# Minibinder mutants against an Acinetobacter NlpC/P60 protein

The target is an NlpC/P60 domain-containing protein from Acinetobacter.

Target sequence: MSIDNLLDRTWSKGYTCNEFACEAWKQITGKDLSKRIYKVLNGKGRFKRLEEPISPCLVLFKNDDRSPTHVGLFYCDKLLHLTPRGVQFIPLEVVAMHFKEVRYYT

Starting binder sequence: GLSEYTKKEIKYLFGNPSDDFGEKMEEILKEINEIVKNSKPEEIFDKFSKLVEKYGKDDPALYSFTMSKIMEYVFENN

The predicted pose of the binder on its target:
């Protein structure tokens, strides 16, 4: 699945890494991640943690409990994600070096 | 205060924080913890939505921080 149409998304209030991940997830998988998040927040369903990444999967980047987290999408051996500087589709390791922990979810 | 590492990550991931970002960050974390501990499952979405509105309406960095912690809860609380 091509992701070229996603590369021009811009970071703003109401459209950050999380909203971008939902849009990318829908385009790549056809599934509505926003609806699933809504269900989980209402006590229905859950995300499955993976020991190893798969293409595609969600990636949660973490530091300590008092620090922000970040979300991206692992796809074709790269991370697809949105930052204030724009969309990047780059090796996971480049992003991961800024965080203490990386977790994978499907 | 926030560490230099944390300030750098905030700018990279969430944009330019306001002068009171650290104080608001601590408030947001306390409110999220209270919501999780004291709410019925069916109440959490509405309470988190109101939290995002409270802190993120006029501040993109606080919007992004609040969402990041809510999404952490979404992925990890099952």
């Amino acid at each position: 699945m091509s992701i070229d149409n996603l590369l021009d998304r811009t970071w703003s209030k109401g459209y950050t890494c999380n909203e971008f991940a939902c849009e990318a997830w829908k385009q790549i998988t056809g599934k509505d991640l926003s609806k699933r998040i809504y269900k989980v927040l209402n006590g229905k369903g859950r995300f499955k943690r993976l020991e190893e990444p798969i293409s595609p999967c969600l990636v949660l980047f973490k530091n300590d409990d008092r620090s922000p987290t970040h979300v991206g999408l692992f796809y074709c051996d790269k991370l697809l994600h949105l930052t204030p500087r724009g969309v990047q589709f780059i090796p996971l390791e480049v992003v991961a070096m800024h965080f203490k922990e990386v977790r994978y979810y499907t | 205060g926030l560490s230099e590492y944390t300030k750098k990550e905030i700018k990279y991931l969430f944009g330019n924080p306001s002068d009171d970002f650290g104080e608001k960050m601590e408030e947001i974390l306390k409110e999220i913890n209270e919501i999780v501990k004291n709410s019925k499952p069916e109440e959490i979405f509405d309470k988190f939505s109101k939290l995002v509105e409270k802190y993120g309406k006029d501040d993109p960095a606080l919007y992004s921080f609040t969402m990041s912690k809510i999404m952490e809860y979404v992925f990890e609380n099952n």

All structures and binding changes here are computed predictions, not laboratory measurements.

1. The binder mutation is F to E at position 75, where the ring sits against target F47, L58, L60, V71 and Y105. Binding-wise, the variant is predicted to be severely impaired, so the start remains the running best. Its placement on the target is uncertain, but burying a charge in this hydrophobic pocket is probably costly.

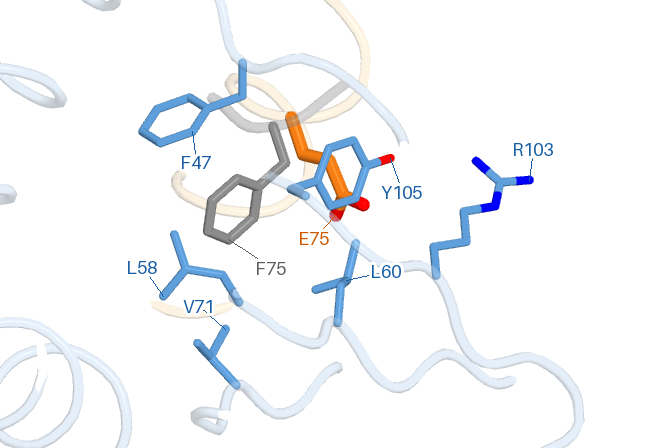
F to E at position 75, overlaid on the starting pose, with the old side chain gray, the new orange, and target F47, L58, L60 and Y105 blue. The close-ups each come from a single predicted structure, whose polar contacts are dashed; only those that persist from model to model count as bonds in the text.

2. This mutant combines E to Y at position 26 and E to L at position 72, whose glutamates form salt bridges with target R66 and K62, respectively. Predicted binding is greatly diminished. Binder Y26 finds no stable partner, L72 touches target L60 and K62, and binder E76 also loses its bridge to K62. The lost charge pairing likely outweighs the hydrophobic contact.

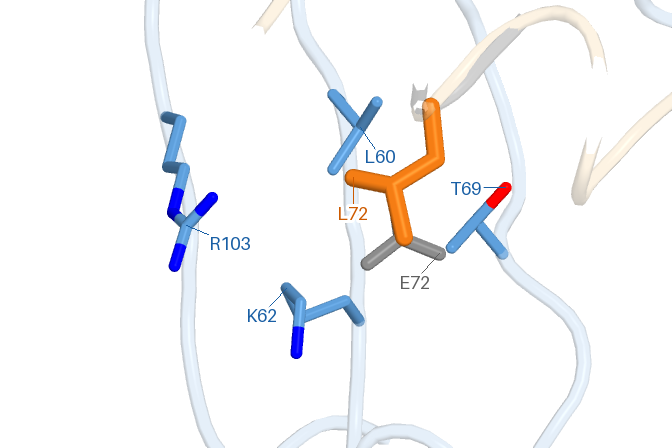
E to L at position 72, with target L60, K62 and T69.

3. F to W at position 75 enlarges the ring in the target's hydrophobic pocket. The variant is predicted to be a much weaker binder than the running best. W75 keeps the pocket contacts and reaches target I37, but target L41 loses its backbone hydrogen bond with binder F45 and its contact with binder I70. The bulk may push the binder out of position.

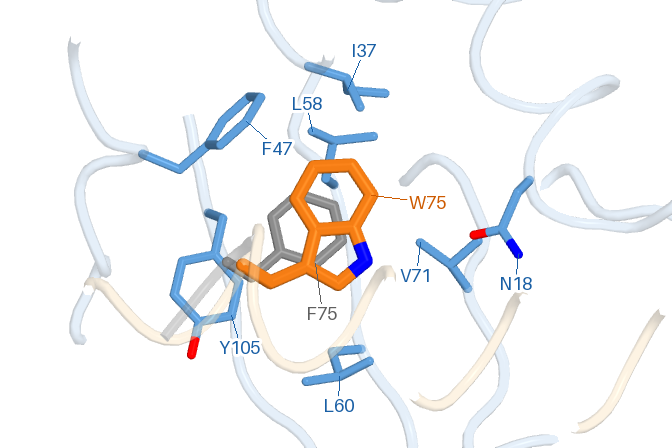
F to W at position 75, with target I37, F47 and Y105.

4. E to Y at position 72 accompanies F to M at position 75, replacing a partner of target K62 and the pocket ring. Binding-wise, the modelled variant is heavily impaired. Y72 lies against target L60, K62 and T69 without a salt bridge, while M75 falls short of target V71. The missing charge is a plausible cause, though neither mutation is tested alone.

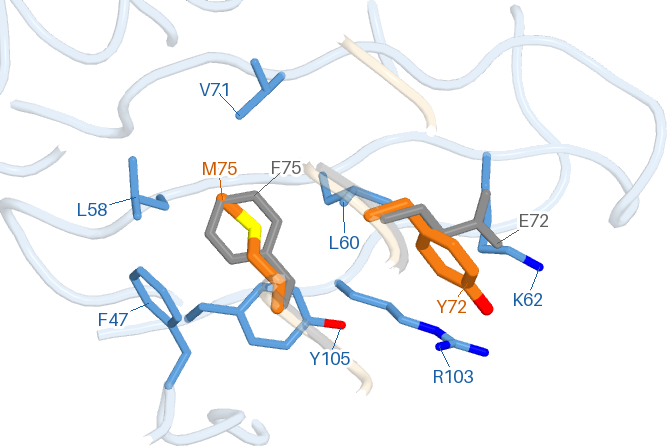
F to M at position 75 and E to Y at position 72, with target F47, L60 and K62.

5. This mutant pairs F to M at position 75, in the pocket, with N to R at position 78, which rests against target R46. Predicted binding is roughly preserved. M75 touches only target L58 and Y105, and R78 grazes target R46. Methionine seems tolerable, which points toward binder Y72 as the previous mutant's problem.

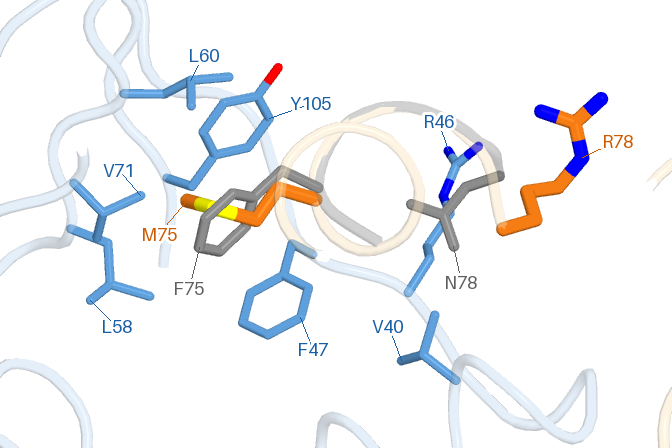
F to M at position 75 and N to R at position 78, with target R46, L58 and Y105.

6. E to D at position 9 and I to L at position 44 alter marginal contacts: E9 skims target N63, H98 and F99, and I44 skims target L41. The variant is predicted to be the stronger binder and becomes the running best. D9 hydrogen-bonds to target N63, and L44 settles against target L41 as binder I70 loses that contact. Either mutation could explain the gain.

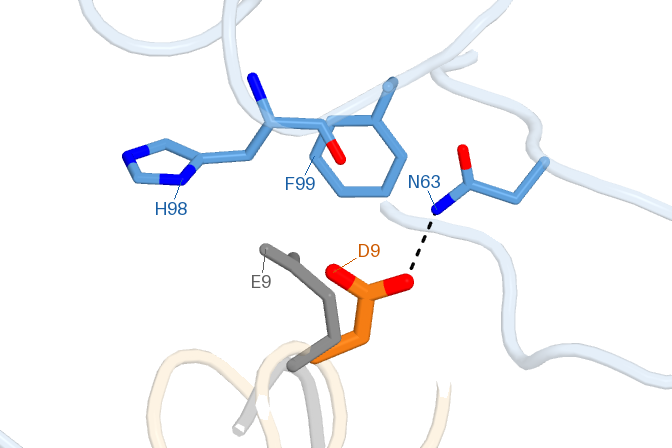
E to D at position 9, with target N63, H98 and F99.

7. F to Y at position 14 adds a hydroxyl to a ring resting on target P68. Binding-wise, the variant is predicted to be essentially unchanged, and it is not kept. Y14 retains that contact and hydrogen-bonds to the backbone of target T69, perhaps only repaying the cost of taking the hydroxyl out of water.

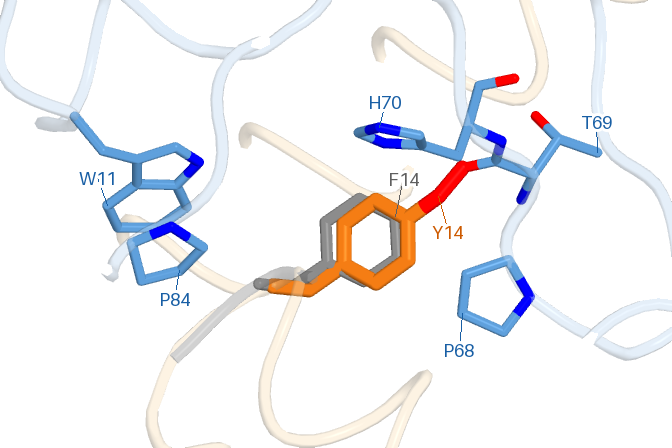
F to Y at position 14, with target P68 and T69.

8. This mutant joins F to Y at position 14, beside target P68, with F to L at position 75, in the pocket. Predicted binding is enhanced, and both mutations enter the running best. Y14 again bonds to target T69, while L75 touches just target F47 and Y105. Nearby, binder S68 trades a hydrogen bond to target T69 for one to N18. Since Y14 alone changes little, leucine appears to help, at least alongside it, possibly by letting its helix seat better.

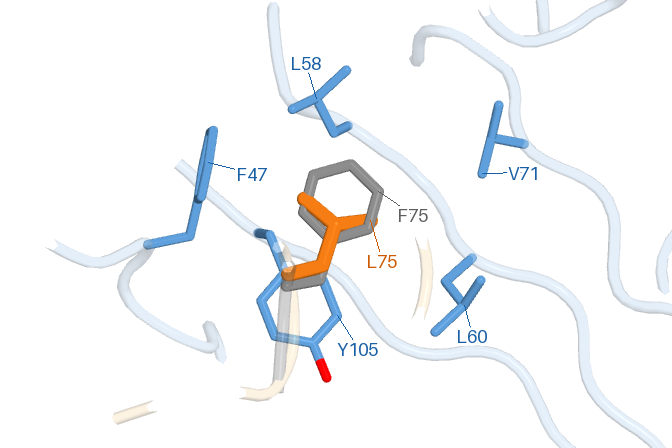
F to L at position 75, with target F47, L58, L60 and Y105.

9. E to Q at position 26 neutralizes the salt-bridge partner of target R66. The variant is predicted to bind neither more strongly nor more weakly than the running best. Q26 hydrogen-bonds to the same arginine, suggesting that a neutral polar partner suffices.

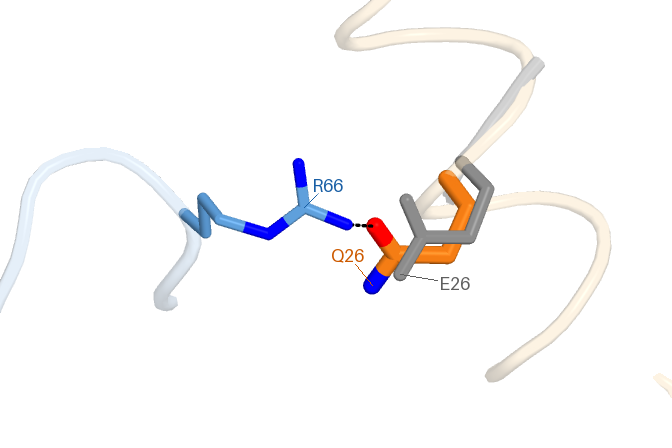
E to Q at position 26, with target R66.

10. E to D at position 72 comes with E to R at position 76. Both glutamates touch target L60 and pair with K62; E76 also engages target R103 and Y105. Binding-wise, the modelled variant is impaired. D72 keeps its salt bridge, but R76 loses the glutamate's contacts and brings positive charge near target K62, making the charge reversal the likelier cause.

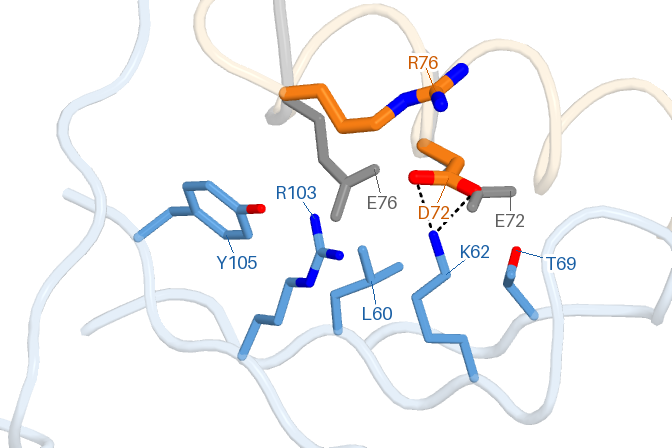
E to R at position 76 and E to D at position 72, with target K62, R103 and Y105.

11. This mutant carries D to Y at position 9 and M to K at position 67. In the running best, D9 now only brushes target H98, and M67 brushes target N18 and E19. Predicted binding is about preserved. Y9 lies against target H98 and F99, and K67 forms a salt bridge with target E19. The contacts do not explain why no gain follows.

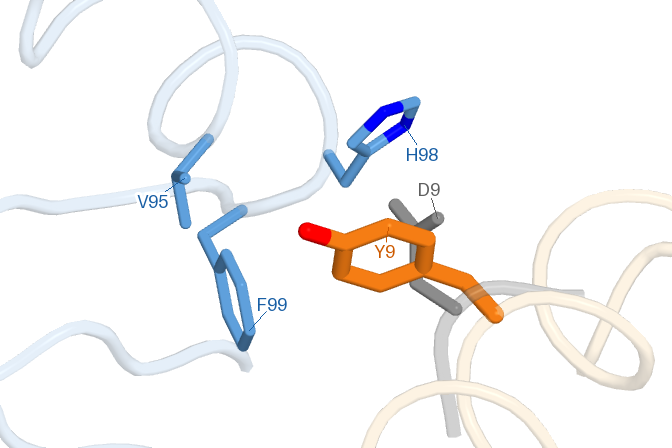
D to Y at position 9, with target V95, H98 and F99.

12. Y to R at position 12 and E to D at position 26 change the partners of target T83 and R66, respectively. The variant is expected to bind about as strongly as the running best. R12 shifts to target H98, D26 keeps the salt bridge, and binder F65 leaves target P68. Both mutated positions seem accommodating.

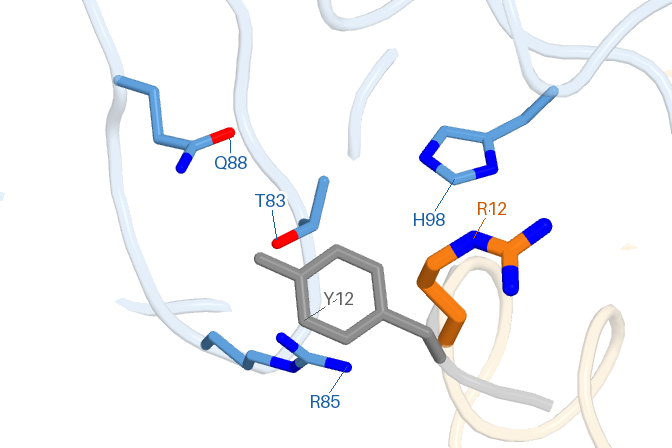
Y to R at position 12, with target T83, R85 and H98.

13. E to L at position 27 accompanies S to N at position 68. E27 has no lasting target contact, while S68 hydrogen-bonds to target N18 and T69. Binding-wise, the modelled variant is about unchanged. L27 stays uninvolved, and N68 keeps those bonds while adding another to the backbone of target T69. That bond may merely replace one to water.

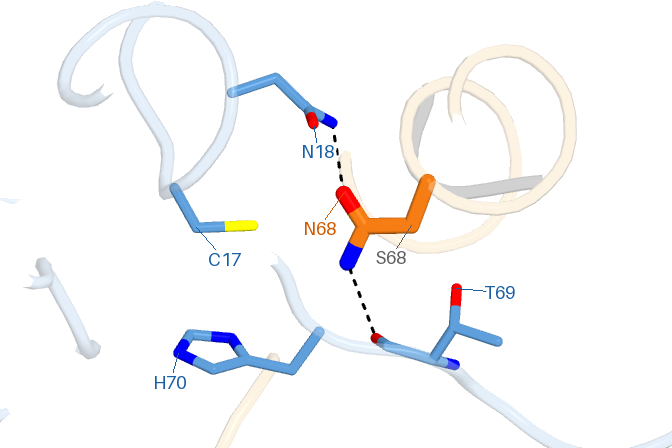
S to N at position 68, with target N18 and T69.

14. This mutant has T to E at position 6, which lacks a regular partner, and L to F at position 75, which touches target F47 and Y105. Predicted binding is diminished. E6 meets target S67 and P68, and F75 regains target L58, L60 and V71. The decline fits a pocket that prefers leucine despite the ring's wider reach, though E6 may contribute.

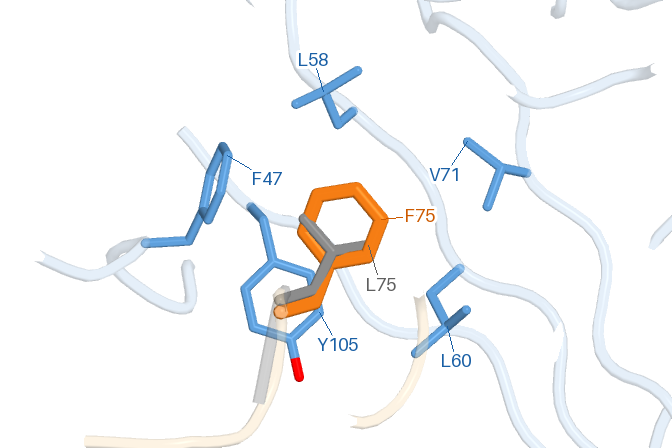
L to F at position 75, with target F47, L58, L60, V71 and Y105.

15. F to L at position 45 replaces a residue that leans on target Y38 and L41 and shares a backbone hydrogen bond with the latter. The variant is predicted to be neither stronger nor weaker than the running best. L45 loses the bond but keeps both neighbours, so an aromatic ring seems unnecessary.

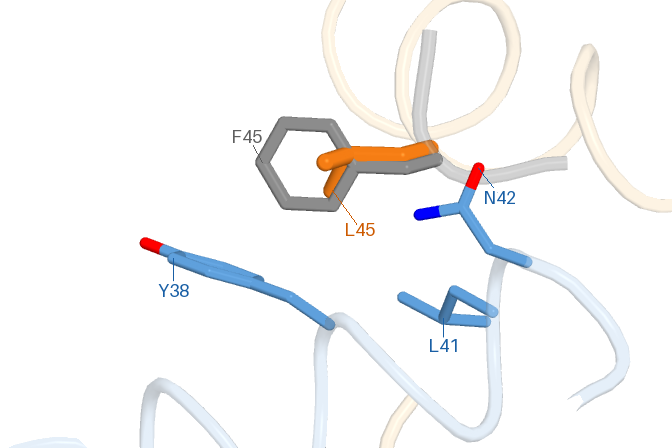
F to L at position 45, with target Y38 and L41.

16. D to L at position 9 replaces an acid that only skims target H98. Binding-wise, the variant is predicted to be improved, and it becomes the running best. L9 rests against target F99, and binder Y5 regains a hydrogen bond to the backbone of target H98. A compact hydrophobic side chain may suit this spot, since the larger tyrosine, tested with binder K67, also reaches F99 but brings no gain.

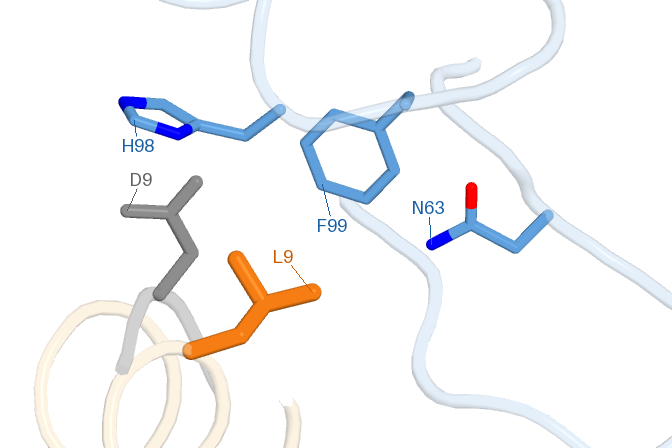
D to L at position 9, with target N63, H98 and F99.

The best design overall is mutant 16, predicted to bind far better than the start, with a confidently modelled interface. It carries E to L at position 9, F to Y at position 14, I to L at position 44 and F to L at position 75.

Final binder sequence: GLSEYTKKLIKYLYGNPSDDFGEKMEEILKEINEIVKNSKPEELFDKFSKLVEKYGKDDPALYSFTMSKIMEYVLENN

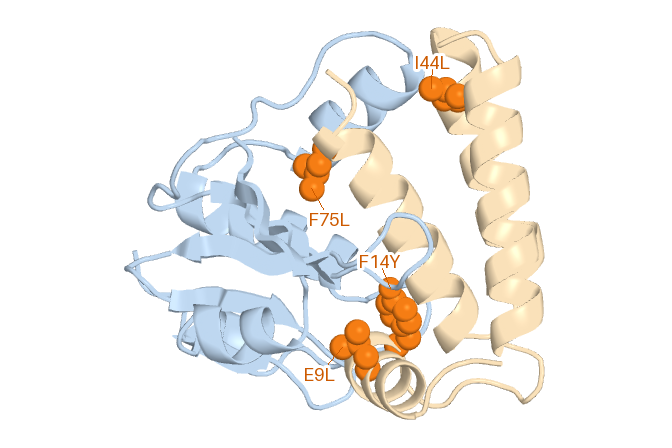
The final complex, with the target pale blue, the binder pale orange and the mutated side chains as orange spheres.

The predictions favor a medium-sized hydrophobic residue at binder position 75, preferably leucine, facing target F47 and Y105. Beside it, they favor acids at positions 72 and 76 to meet target K62 and R103. Leucine suits position 9 against target F99, and hydrophobic residues at 44 and 45 cover target L41. Position 14 takes an aromatic ring against target P68, while position 26 accepts an acid or glutamine opposite target R66. The predictions argue against glutamate or tryptophan at 75 and, less certainly because those mutations come in pairs, against removing the acid at 72 or placing a positive charge at 76.